# Mutating a nanobody against a ribonuclease P protein

A helical methionine, approached by two of the nanobody's loops, marks the modelled binding site on the ribonuclease P protein component from Peptococcaceae. All structures and effects on binding described here are computed estimates, and none has been measured.

Target: MIKKIYRLKSPKDFRKAYQKGKSLVNPYLVLYCRKNQKDQYRIGFSISKKVGKAVIRNRVKRRLREICRLHERIFPKGWDLIFVARVRIKDASYRVMEKSVFDLVKRMGDQSWFNY

Starting nanobody: QVQLQESGGGLVQAGGSLRLSCAASGTSVDDSAAGWYRQAPGKEREFVATISLFDRTKYADSVKGRFTISRDNAKNTVYLQMNSLKPEDTAVYYCAVRNVFRSPLPYWGQGTQVTVSS

Folding the sequences together gives this model.
Amino acid sequence: MIKKIYRLKSPKDFRKAYQKGKSLVNPYLVLYCRKNQKDQYRIGFSISKKVGKAVIRNRVKRRLREICRLHERIFPKGWDLIFVARVRIKDASYRVMEKSVFDLVKRMGDQSWFNY
Amino acid sequence: QVQLQESGGGLVQAGGSLRLSCAASGTSVDDSAAGWYRQAPGKEREFVATISLFDRTKYADSVKGRFTISRDNAKNTVYLQMNSLKPEDTAVYYCAVRNVFRSPLPYWGQGTQVTVSS
């Protein structure tokens, strides 16, 4: 685990994504996304107290970080992406969390449905 | 209401170039995936090129290296630059745009004729 993902850190940048960005949703996550002016992606995580106690929230955050780290090539350069955990994620397995991340990113970038 | 208007088609000699434009209204190209399709007389509509929300591009094998899809978000327009044109590129070219955040289905333009003479 020697490679780190590019992180969204600034509260201002989180607020911009929430206010000016667009979102996609599945049962476990909300993905907020907004173009940035950089040559790289940045990933943010938001896990509210409604998800559970600190041990649960830290576990969810650590697992989401690991999923993103292991699959970083799916994330588009030039985008800020914020994964907001929904309450249901506390009961999700690692694989369900992984599929939930892929579902949202795939839906953002899908080109295969162009049928007339 | 969403409307797509293609332009830039016409008659061109083999080996020539054209740039097709697809001007959108009622939806944002910046929030969208887009594509170009073509249909020759008596044939089914076929895929030419797509560009994802992330600016990742895909091309039909028959046009790779010759055609380039792009977009200008400020002008709300999708482009197809067509170089080294061949008679077999002759077709009506259709633009498609799908707002990724609002719709599972694309909107289609009315098409623009491209004719490549030998």

Residues are numbered sequentially along each chain, without an antibody numbering scheme. The methionine, target M108, initially touches binder L53 and F54 in CDR2 and V100 in CDR3. Each round mutates the best design so far, called the reference.

## 1. F54W

Taken on its own, F54W is predicted to disfavor binding. In the reference, CDR2 residue F54 rests against target P76, M108 and G109. With tryptophan, the model cannot place the binder reliably, which suggests that the larger indole ring does not fit this nonpolar patch.

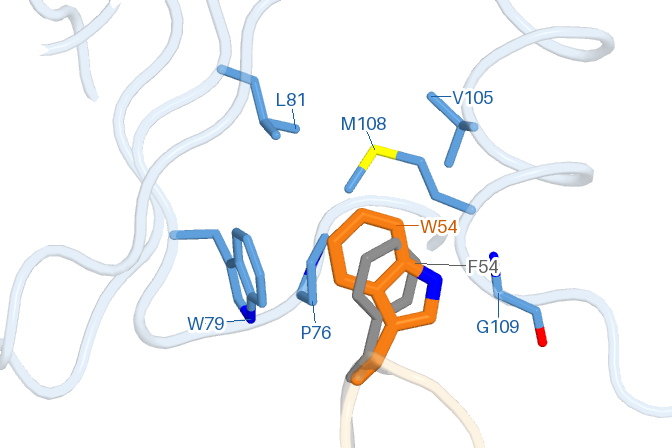
F54W near target P76, W79, M108 and G109, with the old side chain gray, the new one orange and target residues blue. Each close-up shows one of several predicted models, with close polar atoms joined by dashes; some don't hold up in repeat predictions, and the text doesn't count them.

## 2. S52G and L53P

With S52G and L53P, the binder likely ranks below the reference. These CDR2 residues normally meet target G109 and Q111 (S52) and W79 and M108 (L53), but the variant's placement is uncertain. Glycine loosens a backbone and proline constrains it, so either could distort the loop.

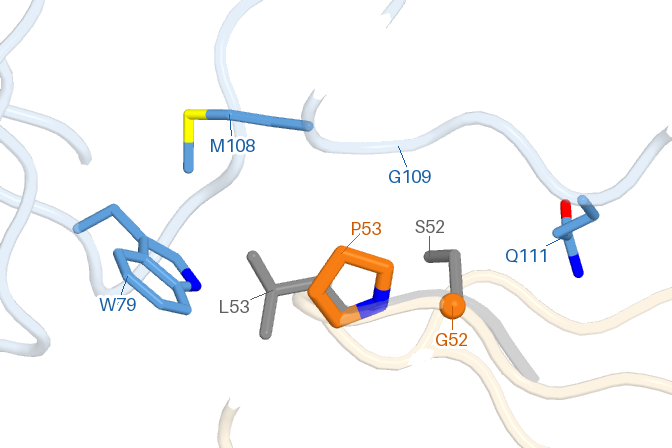
S52G and L53P overlaid on the reference pose, near target W79, M108, G109 and Q111.

## 3. D31S and L53Y

The predicted consequence of D31S with L53Y is weakened binding. Serine removes the charge through which CDR1 residue D31 forms a salt bridge with target K22, while tyrosine adds bulk beside target W79 and M108. No dependable binding geometry emerges, and the two effects cannot be separated.

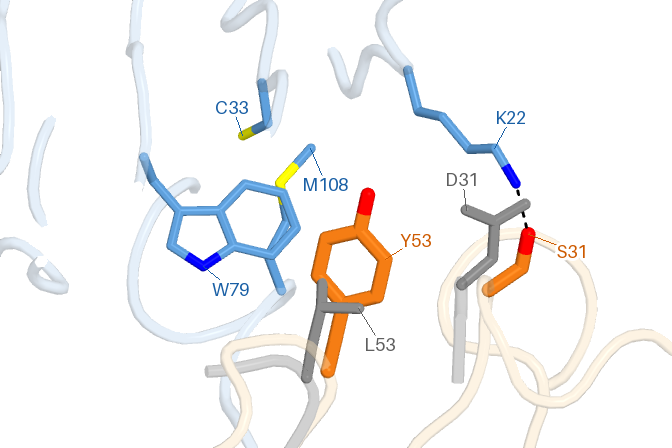
D31S and L53Y near target K22, C33, W79 and M108.

## 4. S52N and L53Y

Together, S52N and L53Y render the binder much stickier toward the target in the model. N52 keeps serine's contacts with target G109 and Q111, and its longer amide adds a hydrogen bond to the G109 backbone. Y53, like leucine, lies against target W79 and M108.

Nearby, binder F54 gains target C33, binder F101 trades C33 for M108, and the salt bridge to target K35 passes from binder D30 to D55. Neither mutation can be credited alone, although tyrosine's presence here points to D31S as the liability in round 3. This variant becomes the reference.

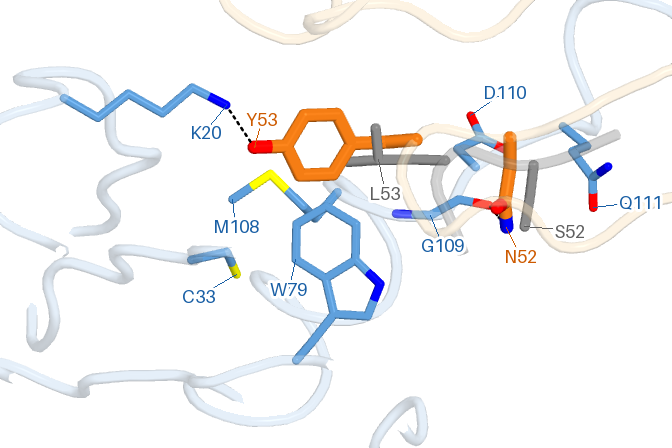
S52N and L53Y near target K20, W79, M108, G109 and Q111.

## 5. G35V and V100I

Incorporating G35V and V100I is expected to reduce affinity sharply. G35 in CDR1 only grazes target F114, whereas V100 in CDR3 sits against target L24 and M108. Both mutations add bulk, and either might cause crowding, but the complex is too uncertain to show where.

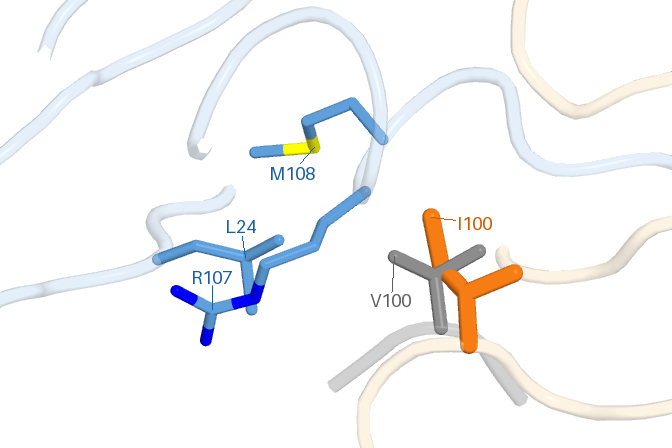
V100I near target L24, R107 and M108.

## 6. D30S and Y53L

The calculations predict that D30S with Y53L greatly weakens binding. D30 in CDR1 has no stable partner, and S30 merely brushes target K35 and W79. L53 still touches target W79 and M108, and binder F101 regains C33. However, CDR2 loses three links to the target: T50's hydrogen bond to Q111, F54's contact with C33 and D55's salt bridge with K35. Tyrosine may help seat the loop, though D30S could also contribute.

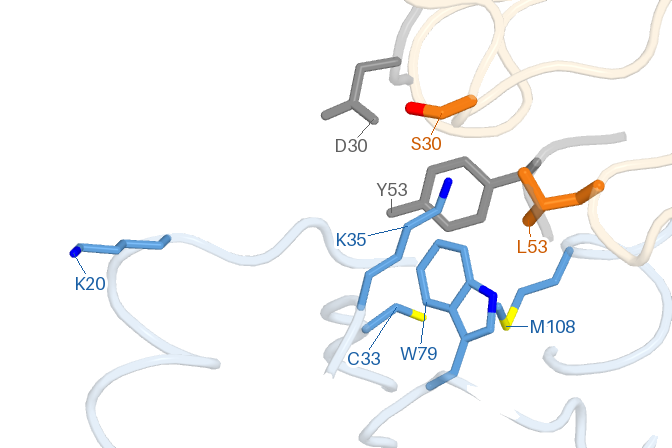
D30S and Y53L near target K20, C33, K35, W79 and M108.

## 7. D31N

By itself, D31N appears to disfavor binding strongly in the model. Binder D31 lies against target K22 and pairs with its positive charge. Asparagine is similar in size but neutral, and leaves the binder without a well-defined position. The charge therefore seems important, consistent with round 3.

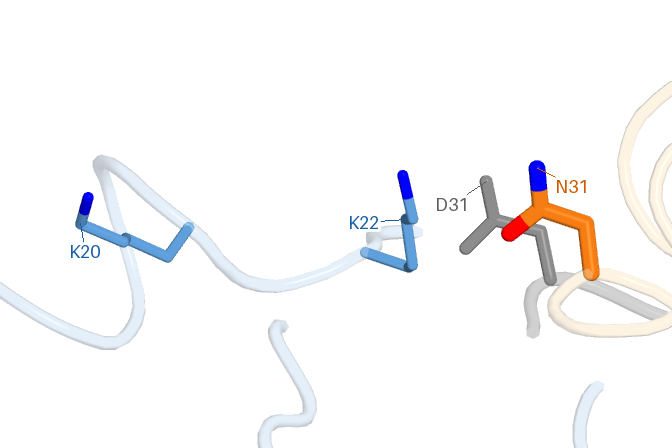
D31N near target K20 and K22.

## 8. A34Y

With A34Y, the binder is predicted to rank far below the reference. A34 in CDR1 makes only marginal contact with target F114, and the tyrosine variant yields no trustworthy complex. A large ring may disturb the nanobody's own packing, but the contacts do not establish a cause.

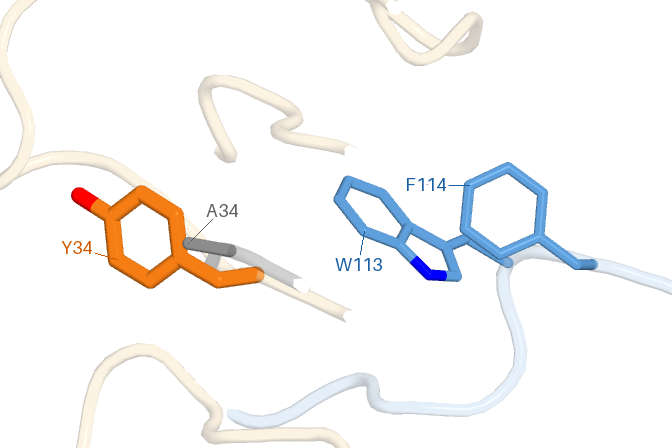
A34Y near target W113 and F114.

## 9. V97Y

The computed consequence of V97Y is much weaker binding. V97, at the base of CDR3, scarcely reaches target W113, and the variant's orientation is unresolved. Since little direct contact is at stake, tyrosine may instead disrupt the footing of the loop.

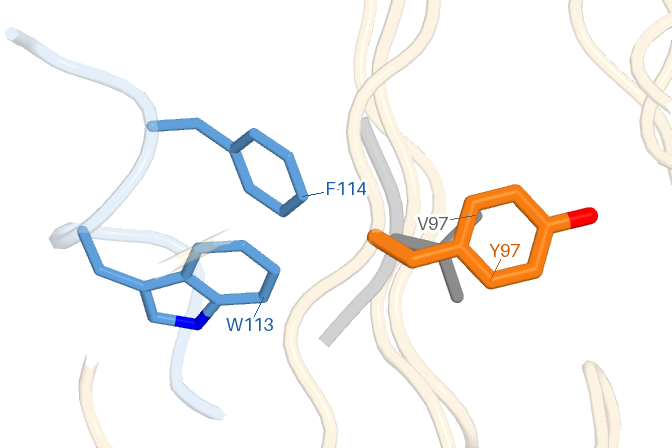
V97Y overlaid on the reference pose, near target W113 and F114.

## 10. P104S

In the model, P104S renders the binder stickier toward the target. Neither proline nor serine at this CDR3 position makes lasting contact, but nearby binder P106 now rests on target F114. Removing proline's backbone constraint may let the loop settle more favorably. The mutation is carried into the reference.

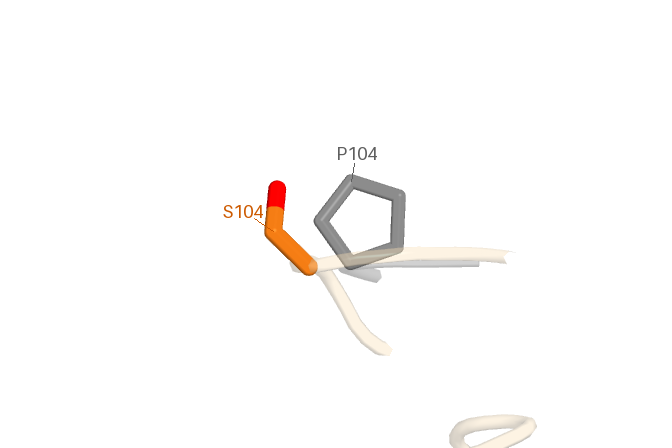
P104S, with no target residue close enough to be drawn.

## 11. G35D and F101I

Introducing G35D and F101I is expected to lower affinity substantially. Binder G35 has no persistent target contact, while F101 in CDR3 spans target K22, S23, L24 and M108. Aspartate adds charge where there was no side chain, and isoleucine removes a broad ring. Either could explain why no reliable complex is found.

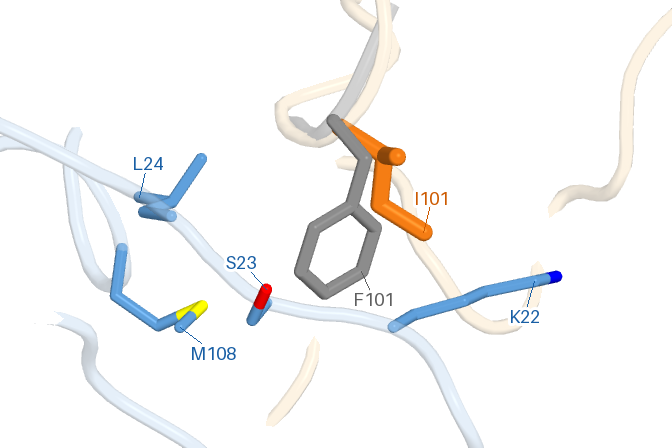
F101I overlaid on the reference pose, near target K22, S23, L24 and M108.

## 12. D30W and V100D

D30W with V100D is predicted to weaken binding markedly. Binder D30 only skims target K20, whereas V100 covers target L24 and M108. The variant cannot be positioned with confidence. A carboxylate against those nonpolar side chains is plausibly costly, but the bulky tryptophan may share responsibility.

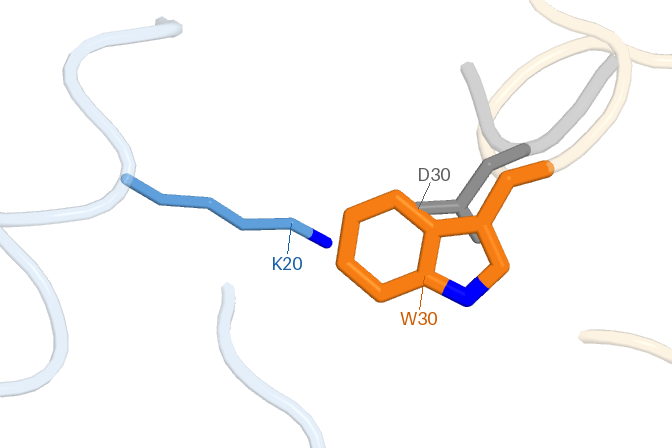
D30W overlaid on the reference pose, near target K20.

## 13. F101Y

Taken alone, F101Y appears binding-neutral in the model. The binder's ring keeps target K22, S23 and M108 but loses L24. Binder V100 and P106 lose target M108 and F114, respectively, while binder T50 gains F114 and Y53 gains C33. These shifts seem to balance, and the reference retains phenylalanine.

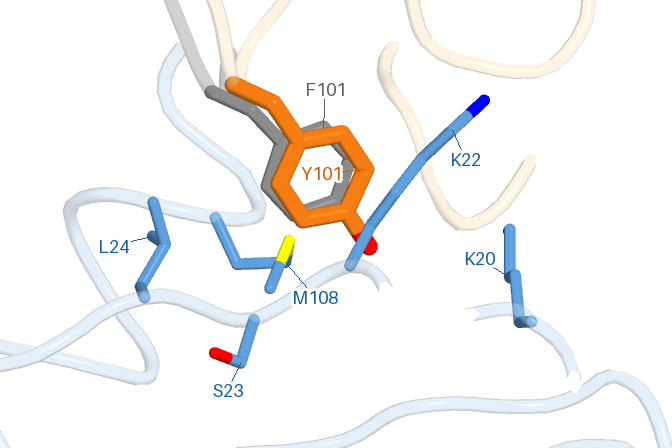
F101Y near target K20, K22, S23, L24 and M108.

## 14. G35S

With G35S, the binder likely ranks far below the reference. Binder G35 has no consistent target partner, yet even serine leaves the complex poorly defined. Together with the valine and aspartate variants, this suggests that the nanobody needs glycine's small size or backbone freedom here.

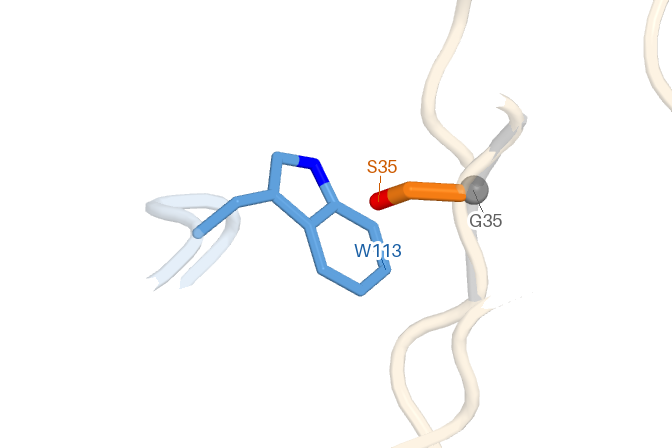
G35S overlaid on the reference pose, near target W113.

## 15. V100T

The expected consequence of V100T is weakened binding. Threonine, which swaps one of valine's methyl groups for a hydroxyl, keeps target M108 but loses L24. Binder Y53 also gives up a hydrogen bond to target K20 and touches K22 instead. The patch seems to prefer a nonpolar partner.

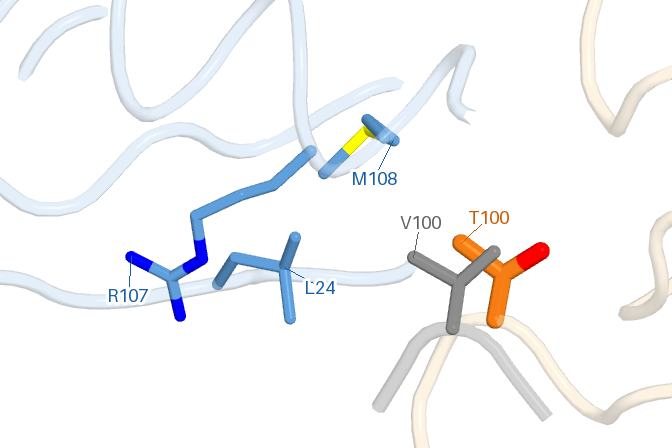
V100T near target L24, R107 and M108.

## 16. F54S and V97I

F54S and V97I together render the binder far less sticky in the prediction. Binder F54 now contacts target C33, P76, W79, M108 and G109, while V97 has no regular partner. The variant has no credible placement. Serine's inability to cover that patch is the likelier cause, though V97I is not tested alone.

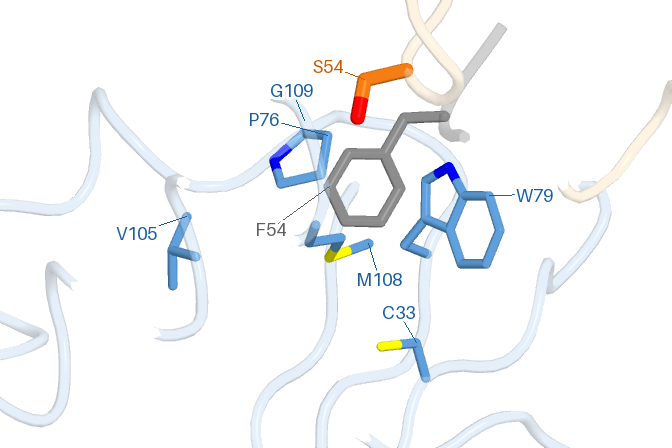
F54S near target C33, P76, W79, M108 and G109.

## 17. R98K

Incorporating R98K is not expected to alter affinity appreciably. R98 in CDR3 lightly touches target R107, D110 and F114. Lysine keeps the positive charge and lies against target W113, while binder P106 loses F114. That contact also disappears without penalty in round 13, so it may not explain the gain from P104S. The reference keeps arginine.

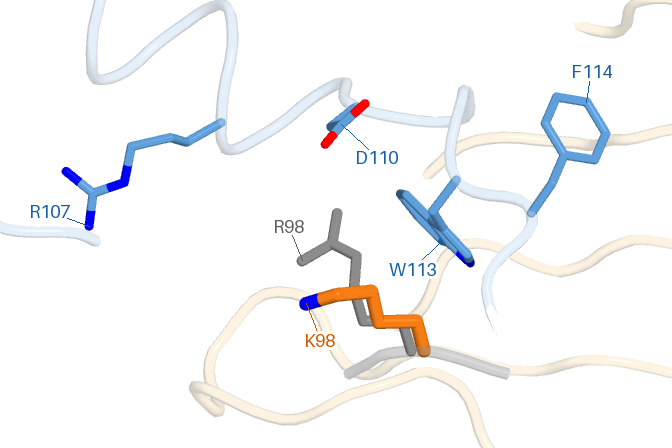
R98K near target R107, D110, W113 and F114.

## The resulting design

The best design, from round 10, carries S52N, L53Y and P104S. It has a confidently modelled interface and is predicted to bind far better than the starting nanobody.

Final nanobody: QVQLQESGGGLVQAGGSLRLSCAASGTSVDDSAAGWYRQAPGKEREFVATINYFDRTKYADSVKGRFTISRDNAKNTVYLQMNSLKPEDTAVYYCAVRNVFRSSLPYWGQGTQVTVSS

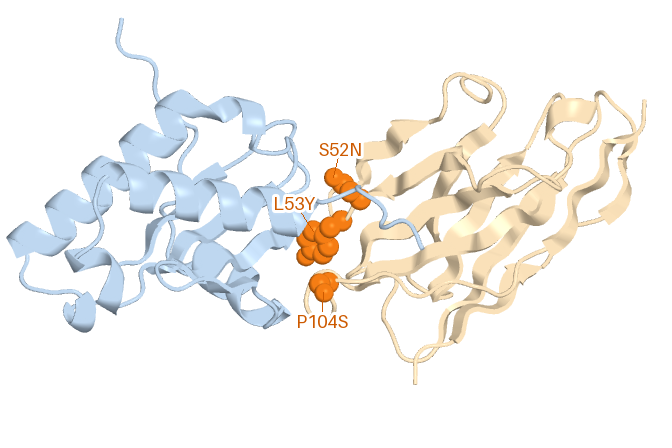
The final complex, with the target pale blue, the binder pale orange and the side chains that differ from the start as orange spheres.

## What this target favors

The predictions favor nonpolar coverage of target M108 from both CDR2 and CDR3. In CDR2, this means phenylalanine at position 54 and the N52–Y53 pair, which hydrogen-bonds to target G109 and Q111 through asparagine and K20 through tyrosine. In CDR3, it means valine at 100, against target L24, and phenylalanine or tyrosine at 101.

Acidic binder residues complement the surrounding lysines: D31 pairs with target K22, and D55, never mutated, with K35. Elsewhere in CDR3, serine is preferred to proline at 104, and either arginine or lysine suits 98.

The predictions argue against neutralizing binder D31, enlarging F54, making V100 polar, replacing G35, or placing tyrosine at 34 or 97. Those last three positions hardly touch the target, yet seem to matter for the shape the nanobody presents to it.